Changing a minibinder against a Rhodococcus DUF3263 protein

The target is a DUF3263 domain-containing protein from Rhodococcus, or possibly one domain of it: MGWSRFEVRWCALGGGPAETIMADFGMDAAAFFRHLAEYLELSPPTPLRPDLLERMKAVARRRLWLAT

The starting design is a minibinder of 79 residues: MKKLSKEERKEFEKAMKEAVKELRRELSGISGIPPEFISDLVRFFRRFVRKILKKGSADALRRVRKIKREIVEFVRAVQ

A model of the two together, with the target as the first chain:
């Protein structure tokens, strides 16, 4: 519901692609998983089970690799 | 960077809130993931959505929906 109203108004306002035309879907996903993988490697803020943490790292790296 | 009008800022904030609300809803049915990590994912998602919306393009909403699906699929692949 809120999305359809946003689509119409945002597109009509012409936000413009001024500074960022290189962010396509693949680059967006790569940037996100790069940040996530770095976060997981450096210091997750909560105690994650070691097996869960390693699984998260593996999936994040796989998704990053697929997006690049 | 262009300064947004008062109404444009309100619509931007609404779009952000709706995107986050949808992500949290999709993640709420997935167990085995600590709530603190879910909050971190939502925080990262919000930052990326903000970047996409500020850049403004005809594809902005499509990109937001795609990154949201990537996050949901990540969580499902983990558990």

The site is mostly helical. The binder's second and third helices lie against an oily target surface that includes Phe32, Phe33, Leu36, Met56 and Val59, with charged residues around its edge. The binder's first helix reaches toward the target's Trp3, Phe6, Arg9 and Trp10. Nothing here is measured by experiment: structures and binding effects alike are computed predictions.

Each mutant is made from the running best and compared with it. At first, that is the starting design.

The binder's Pro34 sits in a loop, against the target's Leu48 and Leu52. Is P34D a favourable change for binding? No, it is predicted to be strongly unfavourable. The mutant cannot be placed reliably on the target, so its contacts are unknown. Aspartate probably suits these leucines poorly, and the loop may miss proline's stiffness.

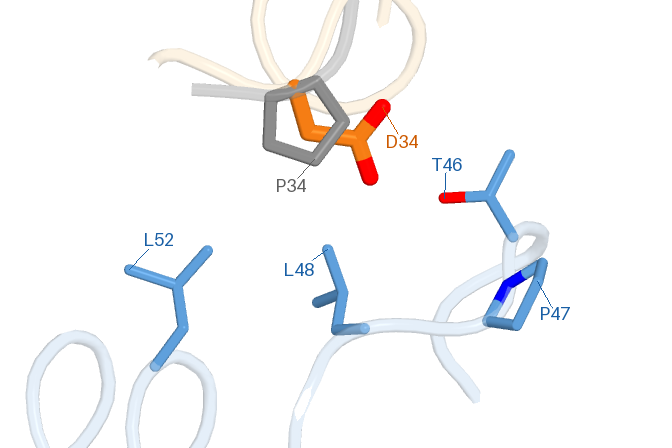
P34D overlaid on the earlier complex near the target's Leu48 and Leu52, with the old side chain gray, the new one orange and target residues blue. The close-ups each come from a single predicted structure, whose polar contacts are dashed; the text goes by what most predictions agree on, which may be fewer bonds.

Lys55, in the binder's second helix, hydrogen bonds to the target's Thr20. What happens if we go with K55N? Predicted binding is roughly unchanged. Asparagine finds no lasting partner and the binder moves, shedding some first-helix contacts, so the hydrogen bond seems dispensable.

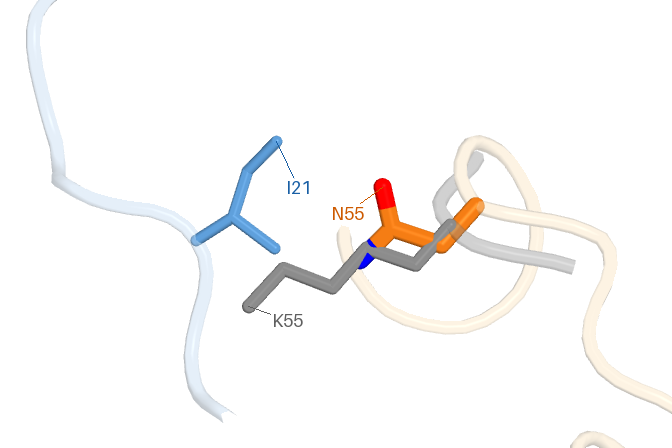
K55N beside the target's Ile21.

Phe37, in the same helix, nestles among the target's Leu36, Leu40 and Met56. Does the F37Y mutant hold on more tightly? Seemingly not; its predicted grip loosens. Tyrosine keeps only Met56, and the binder is displaced. The added hydroxyl probably fits badly among these oily side chains.

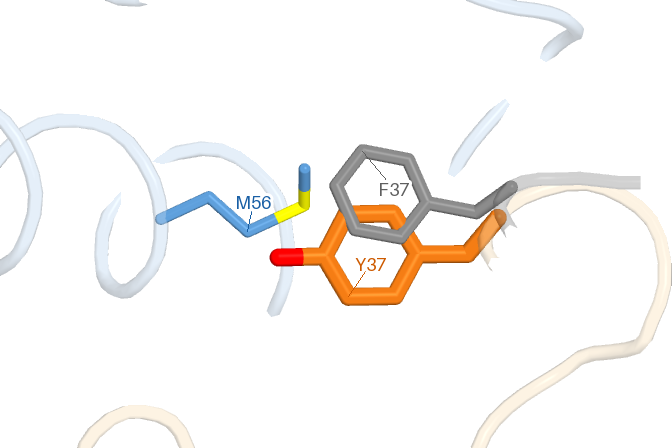
F37Y beside the target's Met56.

Glu70, in the binder's third helix, touches the target's Ala29 and Phe33 and forms a salt bridge with the target's Arg63. Would E70I be favourable? No, the prediction is unfavourable. Isoleucine keeps the nonpolar contacts and adds Phe32, but the binder moves and the salt bridge is gone. Extra oily contact apparently cannot replace that charge pair.

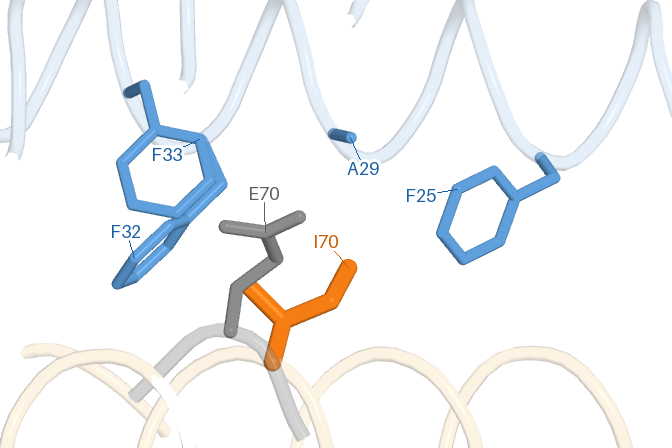
E70I with the target's Ala29, Phe32 and Phe33.

The binder's Ala15 touches the target's Phe6, and its Leu61 touches the target's Trp3 and Glu7. Its Phe74 lies among the target's Phe33, Leu36, Met56, Val59 and Ala60. What happens with A15G, L61I and F74M together? Predicted binding gets much weaker, and no trustworthy arrangement emerges. Losing the well-surrounded ring is a plausible cause, but glycine can also destabilise a helix, and the changes cannot be separated.

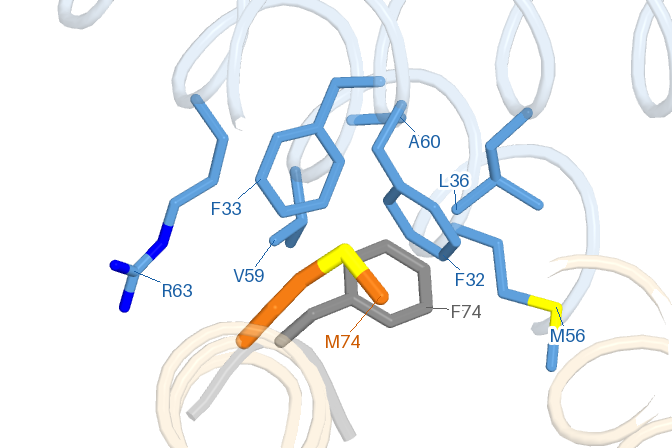
F74M overlaid on the earlier complex, among the target's Phe33, Leu36, Met56 and Val59.

In the binder, Ala60 has no regular partner, Ile67 meets the target's Ala29 and Phe32, and the terminal Gln79 grazes the target's Arg55. Does combining A60V, I67M and Q79N tighten the hold? Seemingly not; the predicted grip stays similar. The binder resettles, with methionine on the target's Asp28 and Phe32 and the other changed positions still peripheral. Keeping an oily side chain on Phe32 may be enough.

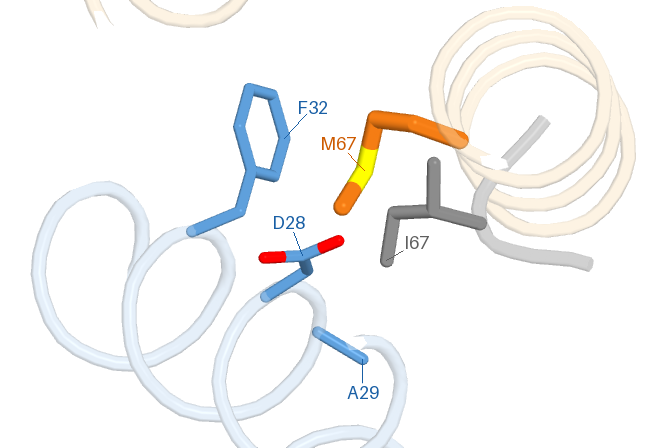
I67M with the target's Asp28, Ala29 and Phe32.

Glu7, in the binder's first helix, pairs with the target's Arg9. Is E7D favourable? It is predicted to be neutral. The shorter acid loses Arg9, and the salt bridge from the binder's Glu11 goes too, suggesting that these pairs contribute little.

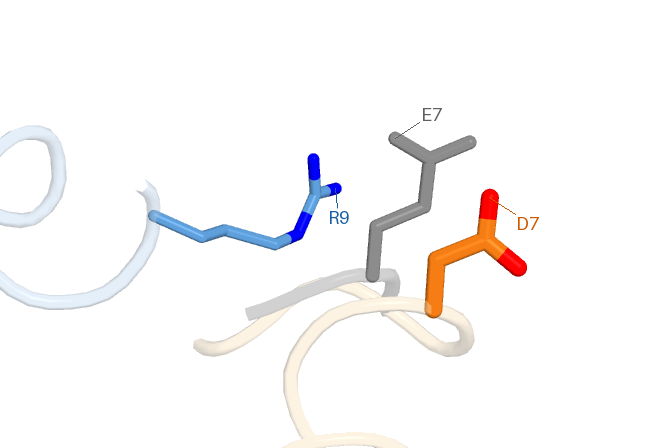
E7D near the target's Arg9.

Back in the binder's loop, Pro34 rests on the target's Leu48 and Leu52. What if we go with P34E? Binding is expected to get much weaker. Glutamate only brushes the target's Pro47 and Leu48. Both acids fare badly here, which suggests a need for proline's nonpolar ring, its rigidity or both.

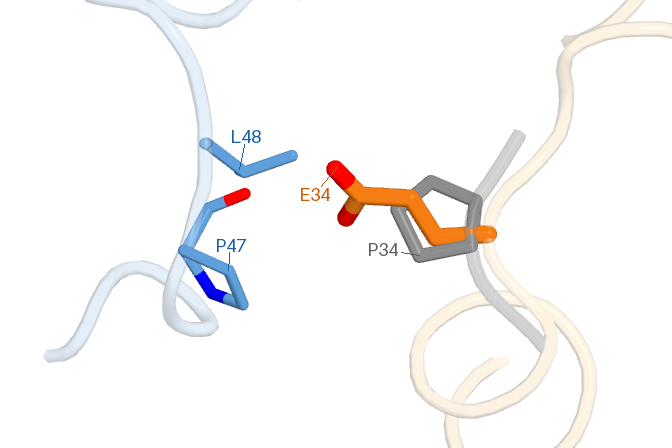
P34E near the target's Pro47 and Leu48.

Leu41, in the binder's second helix, touches the target's Leu36. Does the L41I mutant grip more tightly? Seemingly not; its modelled hold weakens. Isoleucine loses the contact and the binder repositions. Branching closer to the backbone probably gives it the wrong shape to reach Leu36.

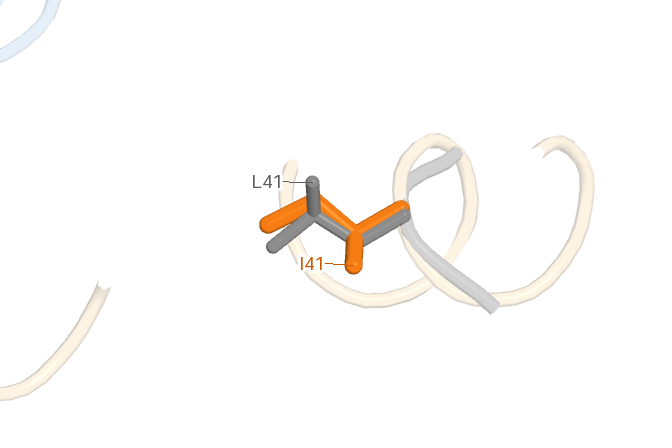
L41I, with no target residue close enough to be drawn.

Glu36, early in that helix, leans on the target's Thr46. Would E36D be favourable? The prediction is neither favourable nor harmful. Aspartate still touches Thr46, so the extra length appears unnecessary.

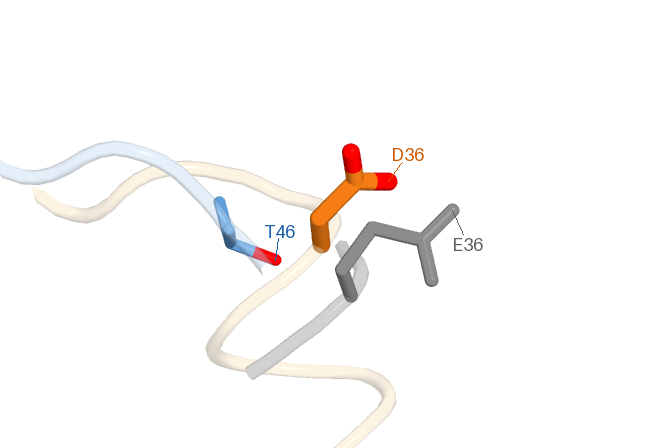
E36D beside the target's Thr46.

In the binder's third helix, Arg63 skims the target's Asp24 and Asp28, Lys66 skims the target's Phe25, and Glu73 pairs with the target's own Arg63. What happens with R63Q, K66R and E73M? Predicted binding gets much weaker. The binder moves, and the new side chains only graze the target's Gly26, Ala29 and Arg63, respectively. Removing charges that face opposite charges may be responsible, though no single change can be blamed.

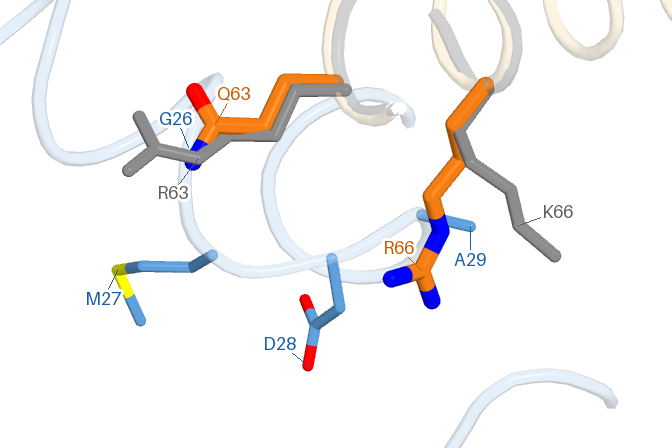
R63Q and K66R near the target's Gly26, Met27, Asp28 and Ala29.

Phe12, in the binder's first helix, lies against the target's Trp10. Does F12E give a tighter hold? Seemingly not; the computed grip stays similar. Glutamate leaves Trp10, and nearby contacts with the target's Arg9 and Leu13 vanish as the binder adjusts. This again suggests that the first helix carries little of the interface.

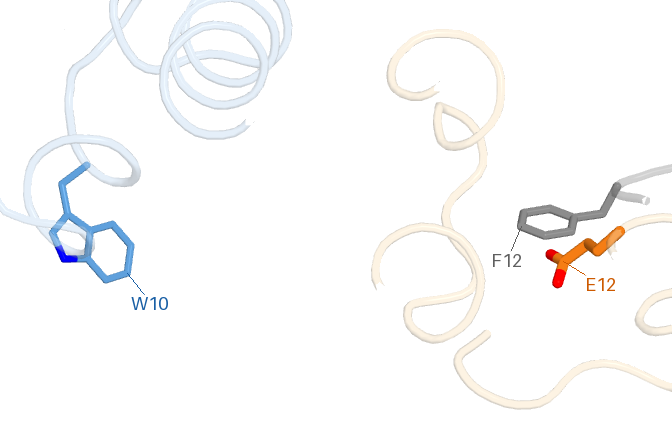
F12E near the target's Trp10.

Ala77, near the end of the binder's third helix, touches the target's Val59. Is A77E favourable? Yes, it is predicted to be favourable. Glutamate keeps Val59, forms salt bridges with the target's Arg62 and Arg63, and makes a backbone hydrogen bond with the target's Arg55. Its length and charge probably let it reach a positive patch that alanine leaves unused. This mutant becomes the running best.

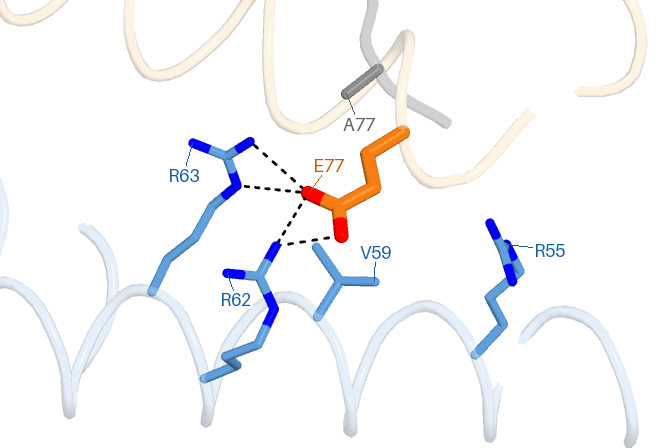
A77E with the target's Arg55, Val59, Arg62 and Arg63.

In this design, the binder's Arg63 forms salt bridges with the target's Asp24 and Asp28. What happens if we go with R63E? Predicted binding gets weaker. Glutamate touches Asp28 but cannot pair with it, and the binder moves, losing contacts with the target's Tyr39. The missing positive charge is the likely cause.

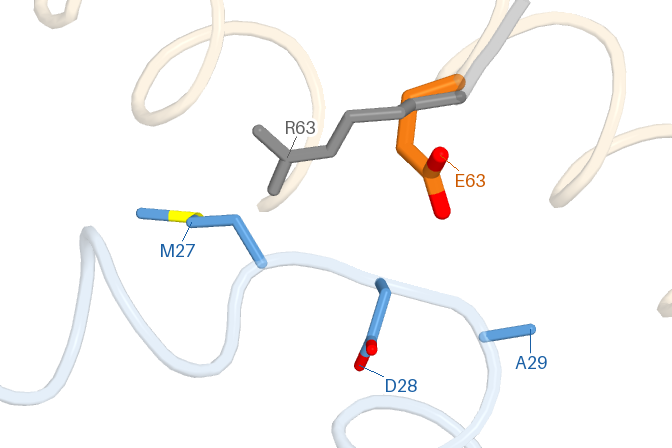
R63E near the target's Met27, Asp28 and Ala29.

Ile52, in the binder's second helix, only just reaches the target's Asp28. Does the I52V mutant hold on more tightly? Seemingly not; its predicted grip is much the same. Valine makes no lasting contact, but there was probably little to lose.

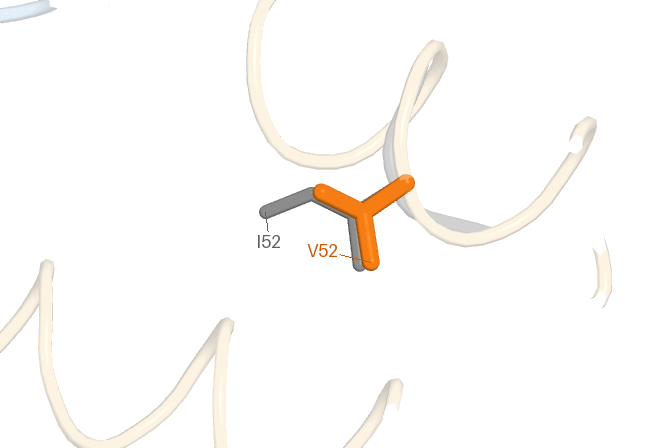
I52V, with no target residue close enough to be drawn.

The binder's Arg63 still bridges the target's Asp24 and Asp28. Would R63Y be favourable? No, the prediction is strongly unfavourable. Tyrosine lies against the target's Phe25 and Asp28 and hydrogen bonds to the latter's backbone, but the binder is displaced and its Ile67 leaves the target's Phe32. Every replacement tried here removes the positive charge, which seems to matter, and the rigid ring may add a problem of fit.

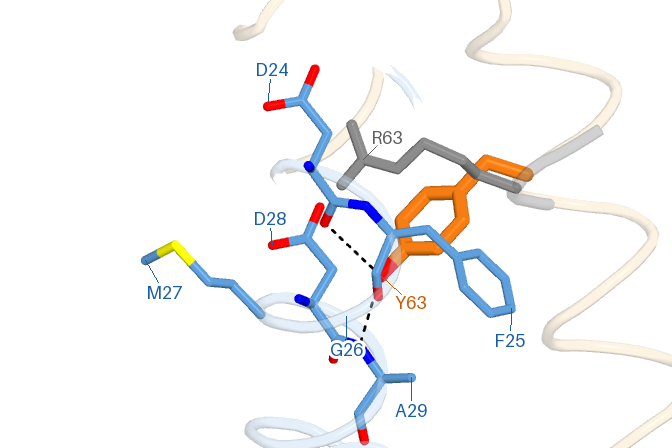
R63Y near the target's Asp24, Phe25 and Asp28.

Phe44, in the binder's second helix, contacts the target's Phe32, His35, Leu36 and Tyr39. What does F44L do? Very little; predicted binding is roughly unchanged. The binder resettles with leucine against the target's Trp10 and Phe32, so an aromatic ring appears optional here.

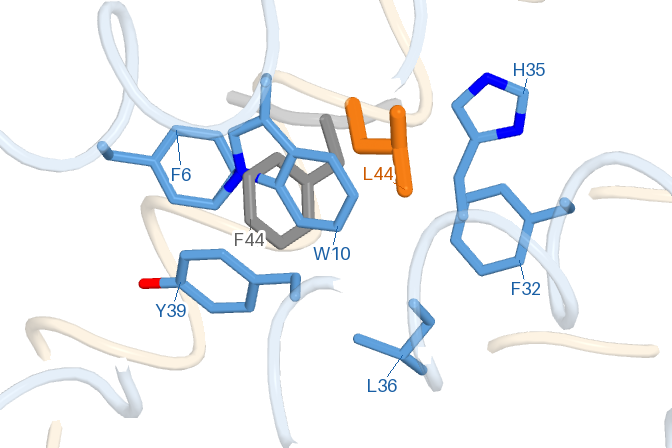
F44L among the target's Trp10, Phe32, His35, Leu36 and Tyr39.

Ile67, in the binder's third helix, rests on the target's Phe32. Does the I67L mutant hold on more tightly? Seemingly yes, as modelled. Leucine touches the same residue, so its own contacts do not explain the gain. However, the binder's Leu41 now reaches Phe32 too, and its Arg65 meets the target's Trp3. Leucine may seat the helices better. The running best now carries A77E and I67L.

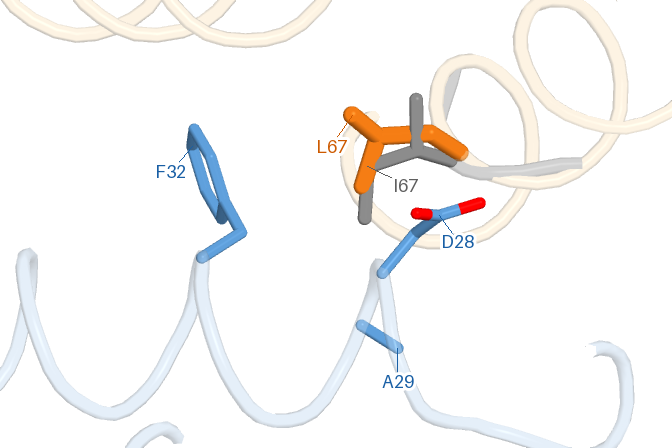
I67L with the target's Asp28, Ala29 and Phe32.

The binder's Phe44 touches the target's Phe32, His35, Leu36 and Tyr39. The binder's Arg62 pairs with the target's Asp24, and its Glu73 with the target's Arg63. Are F44I, R62A and E73D favourable together? Yes, the prediction is favourable. Isoleucine keeps Phe32 and His35, and both salt bridges go. The binder repositions so that its Ala62, Arg63 and Lys66 gather on the target's Phe25. That new packing may outweigh the losses, but no change can be credited alone. All three are carried forward.

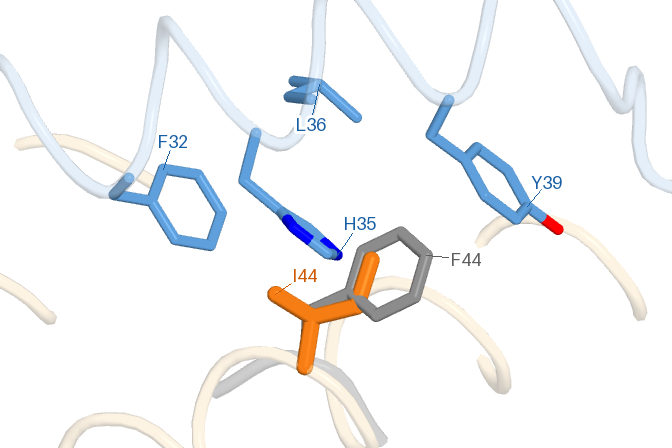
F44I with the target's Phe32, His35, Leu36 and Tyr39.

The best design overall combines F44I, R62A, I67L, E73D and A77E. It is predicted to bind far better than the starting design, with a confidently modelled interface.

Its sequence is: MKKLSKEERKEFEKAMKEAVKELRRELSGISGIPPEFISDLVRIFRRFVRKILKKGSADALARVRKLKREIVDFVREVQ

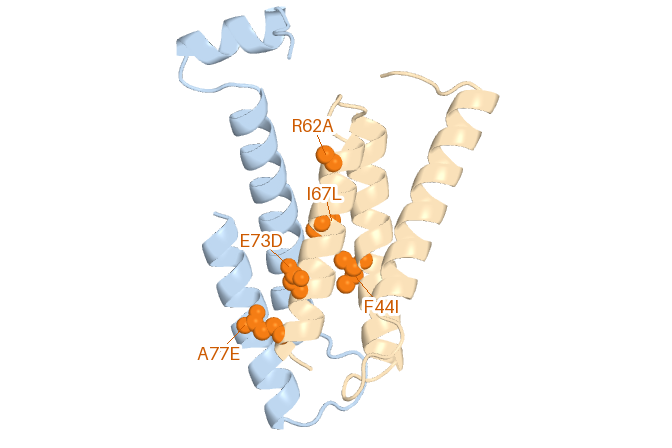
The whole final complex, with the target pale blue, the binder pale orange and side chains that differ from the start as orange spheres.

For this target, the predictions favor a well-fitted oily core from the binder's second and third helices. That means Phe37 against the target's Leu36, Leu40 and Met56, Leu41 against the target's Leu36, and Leu67 against the target's Phe32. The binder's Phe74 fills the patch between the target's Phe33 and Val59, though it is never changed alone. Binder position 44 accepts a smaller hydrophobic side chain, and loop position 34 does best as proline.

Around that core, the predictions favor matched charges: arginine at binder position 63 facing the target's Asp24 and Asp28, and glutamates at 70 and 77 facing the target's Arg62 and Arg63 patch. The binder's first helix and its positions 36, 52 and 55 look more forgiving. The changes to avoid in the binder are acids at 34, tyrosine at 37, isoleucine at 41 or 70, and loss of the positive charge at 63.